Target: the HicB-like antitoxin of toxin-antitoxin system domain-containing protein from Staphylococcus delphini.

Target sequence: MKYHFYAVLQQEGTDYNVYFPDLPGVITCGSDIEEAVFMAQDALKGHLFVMEDDNDAIPRPSKFQELMNNLDTNEQLQLVTVETYQ

Starting minibinder sequence: STEGWTEAEKAAYDEHLAMKALALVKARNGIYHALQHQKLLESQKRELRDIFREKFDKLVGTYEKLSPENQEEFRGNVKELKAKLKELEAQ

Structure prediction before any mutation:
């Protein structure tokens, strides 16, 4: 299955905290944006793989505009695309 | 149950379970790291601890289904994560 979810990258000093508003518990970090995006992709793929295997209901991704209104000044959105195993 | 499966089907299923176990381990370590290093509200900490417990229980269930060879590979991770869970629940 192919999925698109927004990650929030929250800058903390030179590091970035990463969470997914639609998927509680998918959380990681990176030392720069490139690492944060890589870590977000890996975390999202693993989480969705487990959810699919457990037949959990996967939430619909929030739209960009729904998330933009709730961001702090140190936060930015990144659309993360992953494909799970069939 | 794998009754009636070929050896190839059993091996493929074991590999699938190992991939699931790895994903569960990585996710638990990610939550633990966040709880130690990020500025979080108490409500956020409680939610993450609950998710840690829920997915740790899934890891244990997956671990128990692994072949002996894969159980050996993951035994350390399960032991360490159990200790982390006990620490988190004591908070």
């Amino acid at each position: 299955m192919k999925y698109h979810f927004y990650a929030v990258l929250q800058q903390e000093g030179t590091d970035y905290n990463v969470y997914f508003p639609d998927l509680p518990g998918v959380i990681t970090c990176g030392s720069d944006i490139e690492e944060a995006v890589f870590m977000a992709q890996d975390a999202l793929k693993g989480h969705l793989f487990v959810m699919e295997d457990d037949n959990d209901a996967i939430p619909r991704p929030s739209k960009f505009q729904e998330l933009m209104n709730n961001l702090d000044t140190n936060e930015q959105l990144q659309l993360v695309t992953v494909e799970t195993y069939q | 149950s794998t009754e009636g499966w070929t050896e190839a089907e059993k091996a493929a299923y074991d590999e699938h379970l190992a991939m699931k176990a790895l994903a569960l381990v990585k996710a638990r370590n990610g939550i633990y790291h966040a709880l130690q290093h990020q500025k979080l509200l108490e409500s956020q900490k409680r939610e993450l601890r609950d998710i840690f417990r829920e997915k740790f229980d899934k890891l244990v269930g997956t671990y128990e289904k692994l072949s002996p060879e894969n159980q050996e590979e993951f035994r350390g991770n399960v032991k360490e994560l159990k200790a982390k869970l006990k620490e988190l629940e004591a908070q």

All structures and outcomes here are computed by a structural model, so they are plausible predictions that no measurement has confirmed.

## Step 1: Glu47

Glu47, in the binder's second helix, grazes target Pro24. What does the replacement E47Y do?

Result: A large predicted loss, and the starting design stays. Tyr47 packs against Pro24, but binder Ile51 loses its packing on target Pro24 and Gly25. The bulky ring may gain its contact by displacing a more useful one.

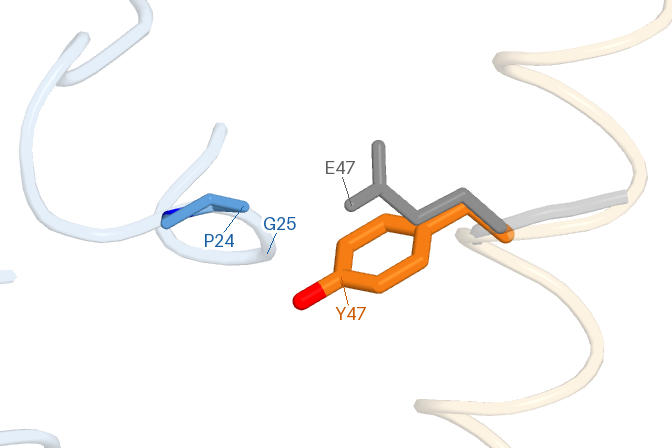
E47Y beside target Pro24 and Gly25, with the old side chain in gray, the new one in orange and target residues in blue. Here and below, any dashes link polar atoms that lie close in one sampled model; the text follows the consensus of the predictions, so the two can differ.

## Step 2: Leu24

Leu24, in the binder's first helix, rests against target Val50. How does the smaller side chain of L24A fare?

Result: The variant ranks far worse and is dropped. The model cannot place it reliably on the target. Alanine is probably too short to maintain the hydrophobic contact with Val50.

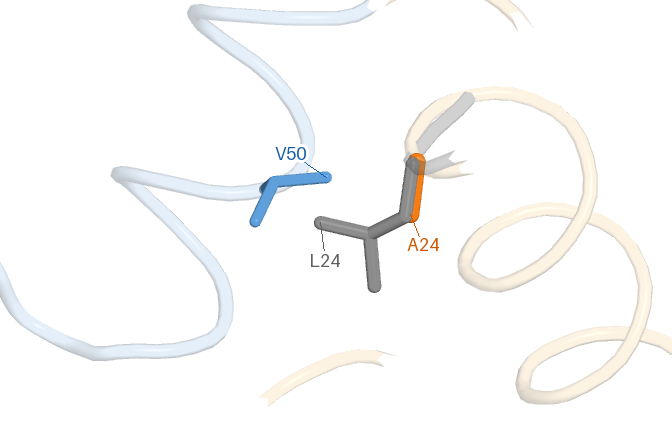
L24A next to target Val50.

## Step 3: Lys39

Binder Lys39 lies in a loop and brushes target Glu12. What follows from K39L?

Result: This is expected to be a much weaker binder, so lysine stays. Leu39 makes no consistent target contact, while binder Leu48 now packs on target Ile27. The new contact hints at a shifted fit, but these small differences do not explain so large a loss.

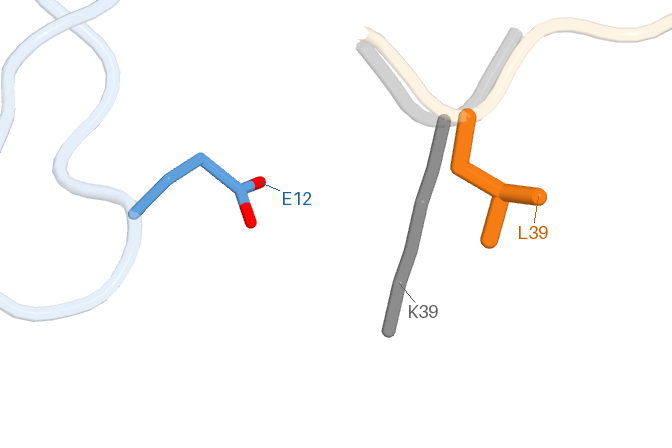
K39L with target Glu12.

## Step 4: Gly30

Gly30, in the binder's first helix, makes only slight contact with target Ile27. What happens when G30N gives it a side chain?

Result: A predicted gain makes this the best design so far, and G30N is carried forward. Asn30 lightly touches target Ile27, Thr28 and Ala43, although binder Lys58 stops packing on target Asp54. The small amide may fill a gap beside the target's strand, where backbone groups offer polar partners.

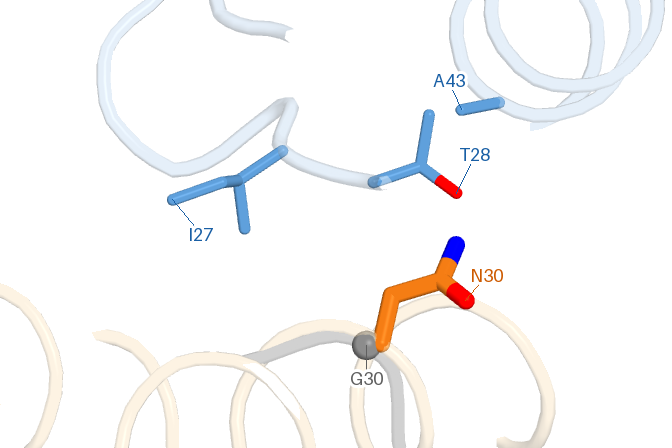
G30N among target Ile27, Thr28 and Ala43.

## Step 5: Ile31

One position along the helix, binder Ile31 skims target Gly25 and Ile27. What is the effect of I31Y?

Result: The replacement is predicted to destabilize the complex severely and is set aside. No dependable binding arrangement emerges. Tyrosine's long, polar-tipped ring may fit poorly where a compact hydrophobic side chain sat.

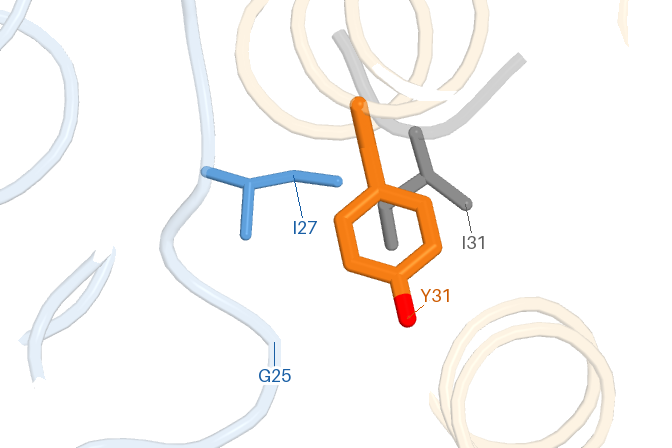
I31Y near target Gly25 and Ile27.

## Step 6: Lys39 with Asn30 present

In the best design so far, binder Lys39 still brushes target Glu12. How does K39L fare in this background?

Result: The ranking is essentially unchanged, and the replacement is not kept. Leu39 retains a faint contact with Glu12. The same replacement was costly in step 3, so its effect appears to depend on the rest of the binder. Perhaps Asn30 steadies the fit enough to absorb it.

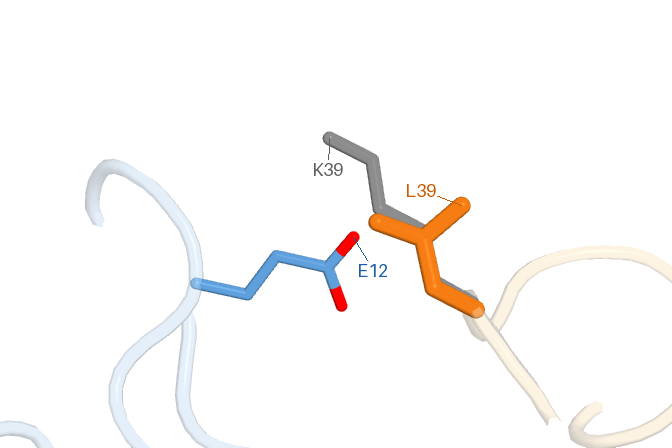
K39L alongside target Glu12.

## Step 7: Lys20 and Ile31

In the binder's first helix, Lys20 packs against target Phe49, Val50 and Asp53 and forms salt bridges with Asp53 and Asp54. Ile31 lightly touches target Gly25 and Ile27. What do K20Y and I31S do together?

Result: The pair ranks far worse and is discarded. The binder's position on the target becomes uncertain. Tyrosine cannot form lysine's salt bridges, and serine gives up isoleucine's hydrophobic bulk. Either change, or both, could be responsible.

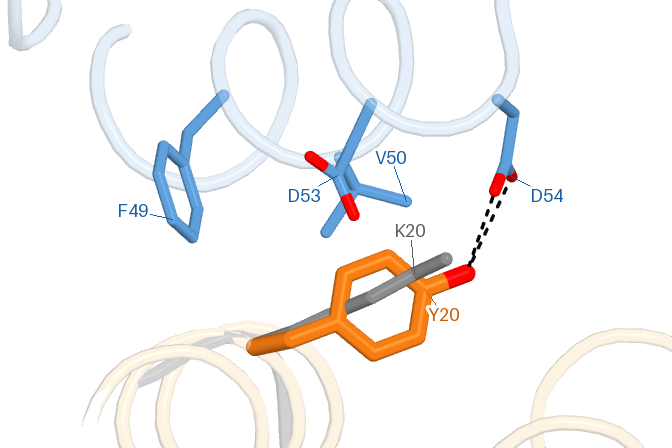
K20Y facing target Phe49, Val50, Asp53 and Asp54.

## Step 8: Ala23

Ala23, in the binder's first helix, sits against Gly46 in a target helix. What comes of A23T?

Result: The variant is expected to be a weaker binder, so alanine remains. Thr23 packs on both Gly46 and Val50, but binder Lys55 loses a hydrogen bond to target His47. Glycine lets a neighboring helix approach closely, and the branched threonine may disturb that snug fit.

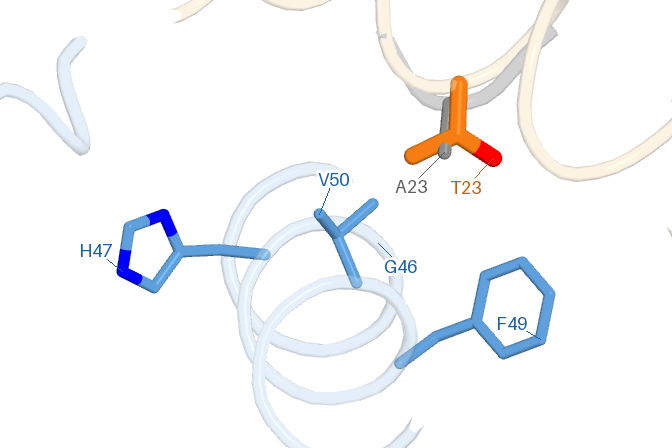
A23T with target Gly46, His47, Phe49 and Val50.

## Step 9: Gln38

Gln38, in a binder loop, packs against Asn17 on a target strand. How does Q38S compare?

Result: A predicted loss, and Gln38 stays. Ser38 only grazes target Glu12 and Asn17. Serine is also polar, but it probably lacks the reach to lie against Asn17 as glutamine does.

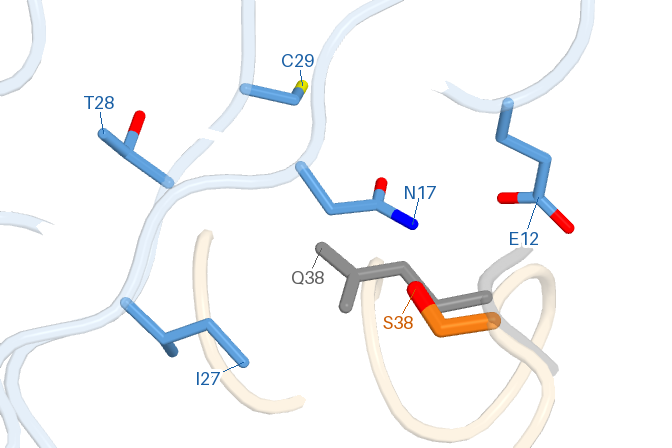
Q38S near target Glu12, Asn17 and Ile27.

## Step 10: Glu47 revisited

Binder Glu47 still has only its slight contact with target Pro24. What does E47P do to the complex?

Result: The design ranks about level with the best design so far and is not adopted. Pro47 has no lasting target contact. Binder Lys58 regains its packing on target Asp54, while binder Lys55 loses its hydrogen bond to target His47. Glutamate seems to contribute little here, and the helix apparently tolerates proline at this spot.

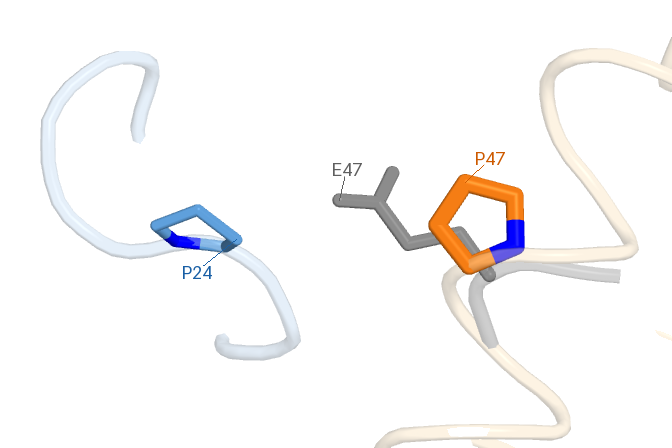
E47P beside target Pro24.

## Step 11: Ala34 and Glu47

Ala34, in the binder's first helix, packs on target Ile27, while binder Glu47 grazes target Pro24. What happens with A34L and E47D combined?

Result: Together they are predicted to destabilize the complex greatly, and neither is kept. The model finds no convincing placement for the binder. Leucine may be too large for the space against Ile27, but the aspartate could also contribute, and this step cannot separate them.

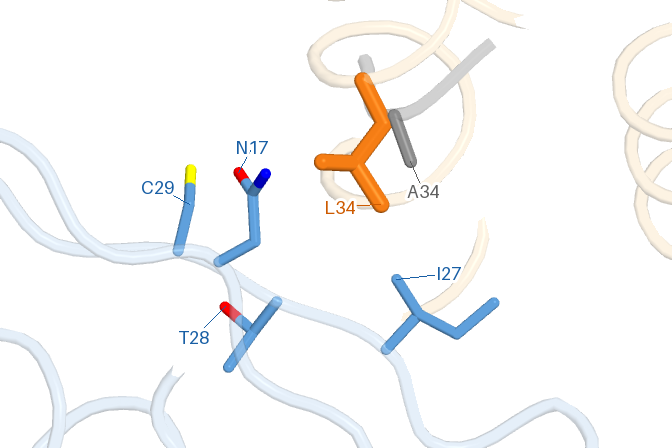
A34L against target Asn17, Ile27, Thr28 and Cys29.

## Step 12: Lys20

Binder Lys20 packs on target Phe49, Val50 and Asp53 and pairs its charge with Asp53 and Asp54. How does the charge reversal K20E fare?

Result: A much weaker binder is expected, so lysine stays. The modelled complex has no well-defined arrangement. Glutamate puts a negative charge next to the target's aspartates, which likely turns attraction into repulsion.

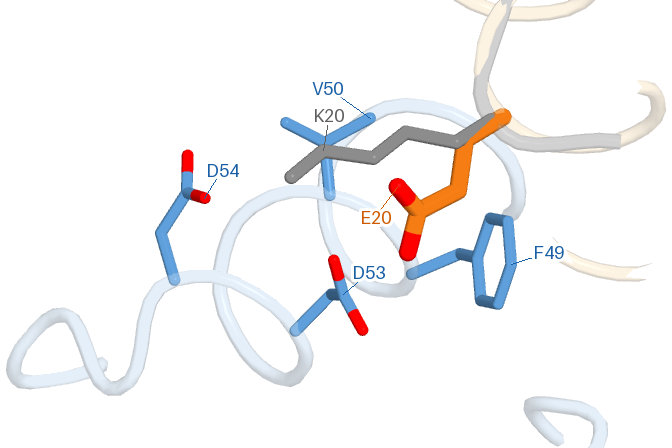
K20E, laid onto the earlier design's pose, with target Phe49, Val50, Asp53 and Asp54.

## Step 13: Lys26 and Asn30

In the binder's first helix, Lys26 forms a salt bridge with target Asp42, and Asn30 lightly touches target Ile27, Thr28 and Ala43. What do K26D and N30L do as a pair?

Result: A large predicted loss, and both are dropped. The model can no longer dock the binder with confidence. Asp26 could repel Asp42, and Leu30 cannot offer the side-chain hydrogen bonds that asparagine can. How much each matters is unresolved.

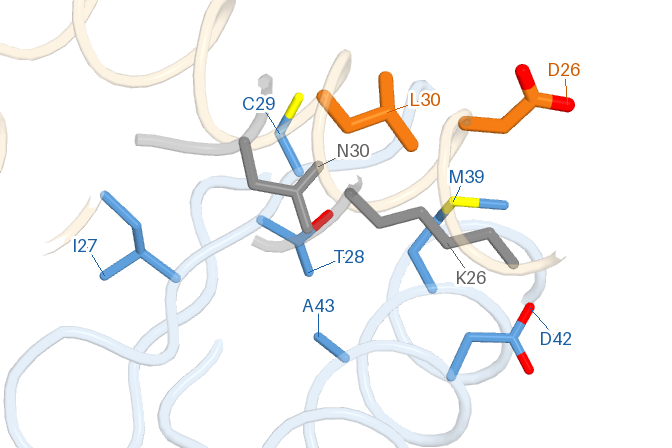
K26D and N30L near target Ile27, Thr28, Met39, Asp42 and Ala43.

## Step 14: Lys20 revisited

Binder Lys20 keeps its salt bridges to target Asp53 and Asp54 and its packing on Phe49, Val50 and Asp53. What is the effect of K20R?

Result: No clear change is predicted, and lysine is retained. Arg20 preserves the salt bridges and the packing on Val50, though not the packing on Phe49 or Asp53. Together with the losses for glutamate and for the tyrosine-containing pair, this suggests that a long, positive side chain is what matters here.

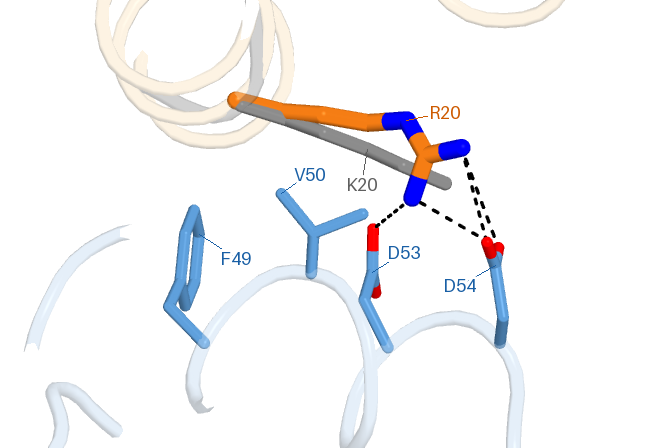
K20R with target Phe49, Val50, Asp53 and Asp54.

## Step 15: Ala34

Binder Ala34 lies against Ile27 on the target's strand. What does A34Y do on its own?

Result: The design ranks far worse, so alanine stays. Tyr34 packs on target Asn17 and Ile27, binder Ile31 now packs on Ile27, and binder Gln38 gains a hydrogen bond to target Glu12. These added contacts do not account for the loss. A large side chain may force a less favorable fit, which would also agree with the leucine-containing pair in step 11.

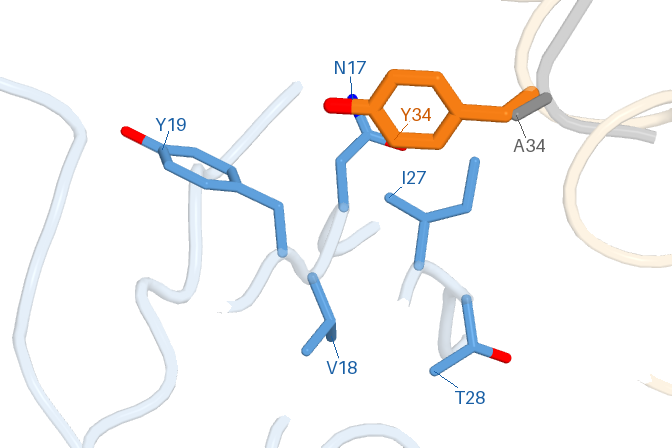
A34Y beside target Asn17, Tyr19 and Ile27.

## Step 16: Arg28 and Glu69

Neither Arg28 in the binder's first helix nor Glu69 in its third makes a consistent contact with the target. What follows from R28M and E69A together?

Result: The pair is predicted to stabilize the complex, and both replacements enter the best design so far. Met28 and Ala69 also lack regular target contacts, so the interface offers no direct explanation. Both residues suit helices and might help the binder hold its shape, but neither can be credited alone.

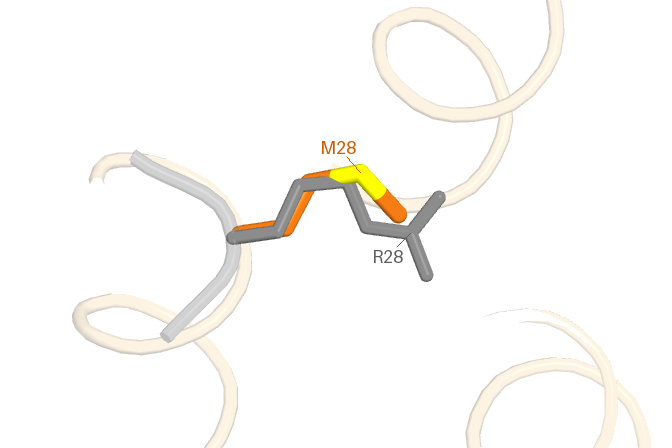
R28M, with no target residue close enough to be drawn.

## Step 17: Lys26 and Glu47

Binder Lys26 forms a salt bridge with target Asp42, and binder Glu47 skims target Pro24. How do K26R and E47K fare together?

Result: Predicted binding stays about the same, and the pair is not carried forward. Arg26 maintains the salt bridge, and Lys47 packs on Pro24. Position 26 seems to accept either positive residue, and a closer contact with Pro24 brings no evident benefit, although opposing effects could cancel.

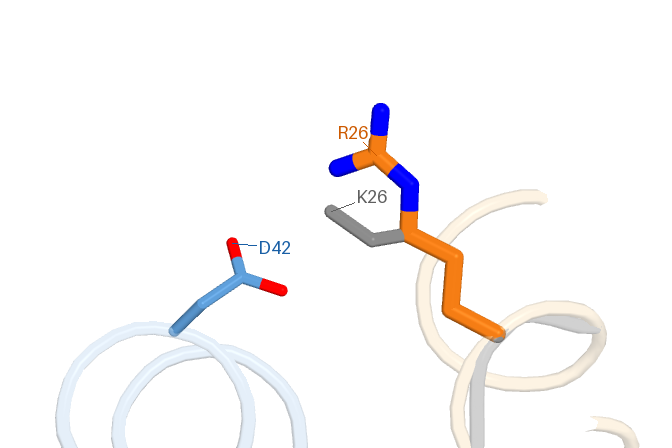
K26R next to target Asp42.

## The resulting design

The best design overall comes from step 16 and carries R28M, G30N and E69A. It ranks far better than the starting design, and its interface is predicted with confidence.

Final sequence: STEGWTEAEKAAYDEHLAMKALALVKAMNNIYHALQHQKLLESQKRELRDIFREKFDKLVGTYEKLSPANQEEFRGNVKELKAKLKELEAQ

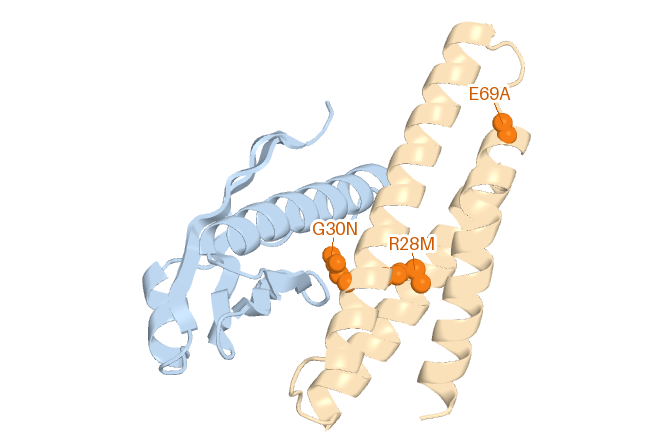
The whole final complex, with the target in pale blue, the binder in pale orange and the side chains that differ from the start as orange spheres.

## What this target wants

The predictions favor a binder whose first helix presents positive charges to the target's acidic residues. Binder position 20 pairs with target Asp53 and Asp54, and position 26 with Asp42. Lysine suits both, and arginine appears acceptable, though at 26 it was tried only in a pair.

Between those charges, the predictions favor close packing: a small Ala23 against target Gly46 and a larger hydrophobic Leu24 against Val50. Along the target's strands they favor Asn30, which in the final model packs on Ile27 and hydrogen-bonds to its backbone. Ile31 and a small Ala34 are preferred nearby, as is a Gln38 long enough to reach target Asn17.

Other modelled contacts were never tested by replacement. Binder His16 and Met19 pack on target Phe49, and His16 also hydrogen-bonds to Asp53. Binder Ile51 covers target Pro24 and Gly25, Lys55 hydrogen-bonds to His47, and Lys58 forms salt bridges with Asp54 and Asp56.

The predictions disfavor a negative charge at binder position 20 and probably at 26, shortened side chains at 24 or 38, threonine at 23, and tyrosine at 31, 34 or 47. Extra contacts alone do not make a design rank better. The favored fit keeps the charges paired and matches each side chain to the space available.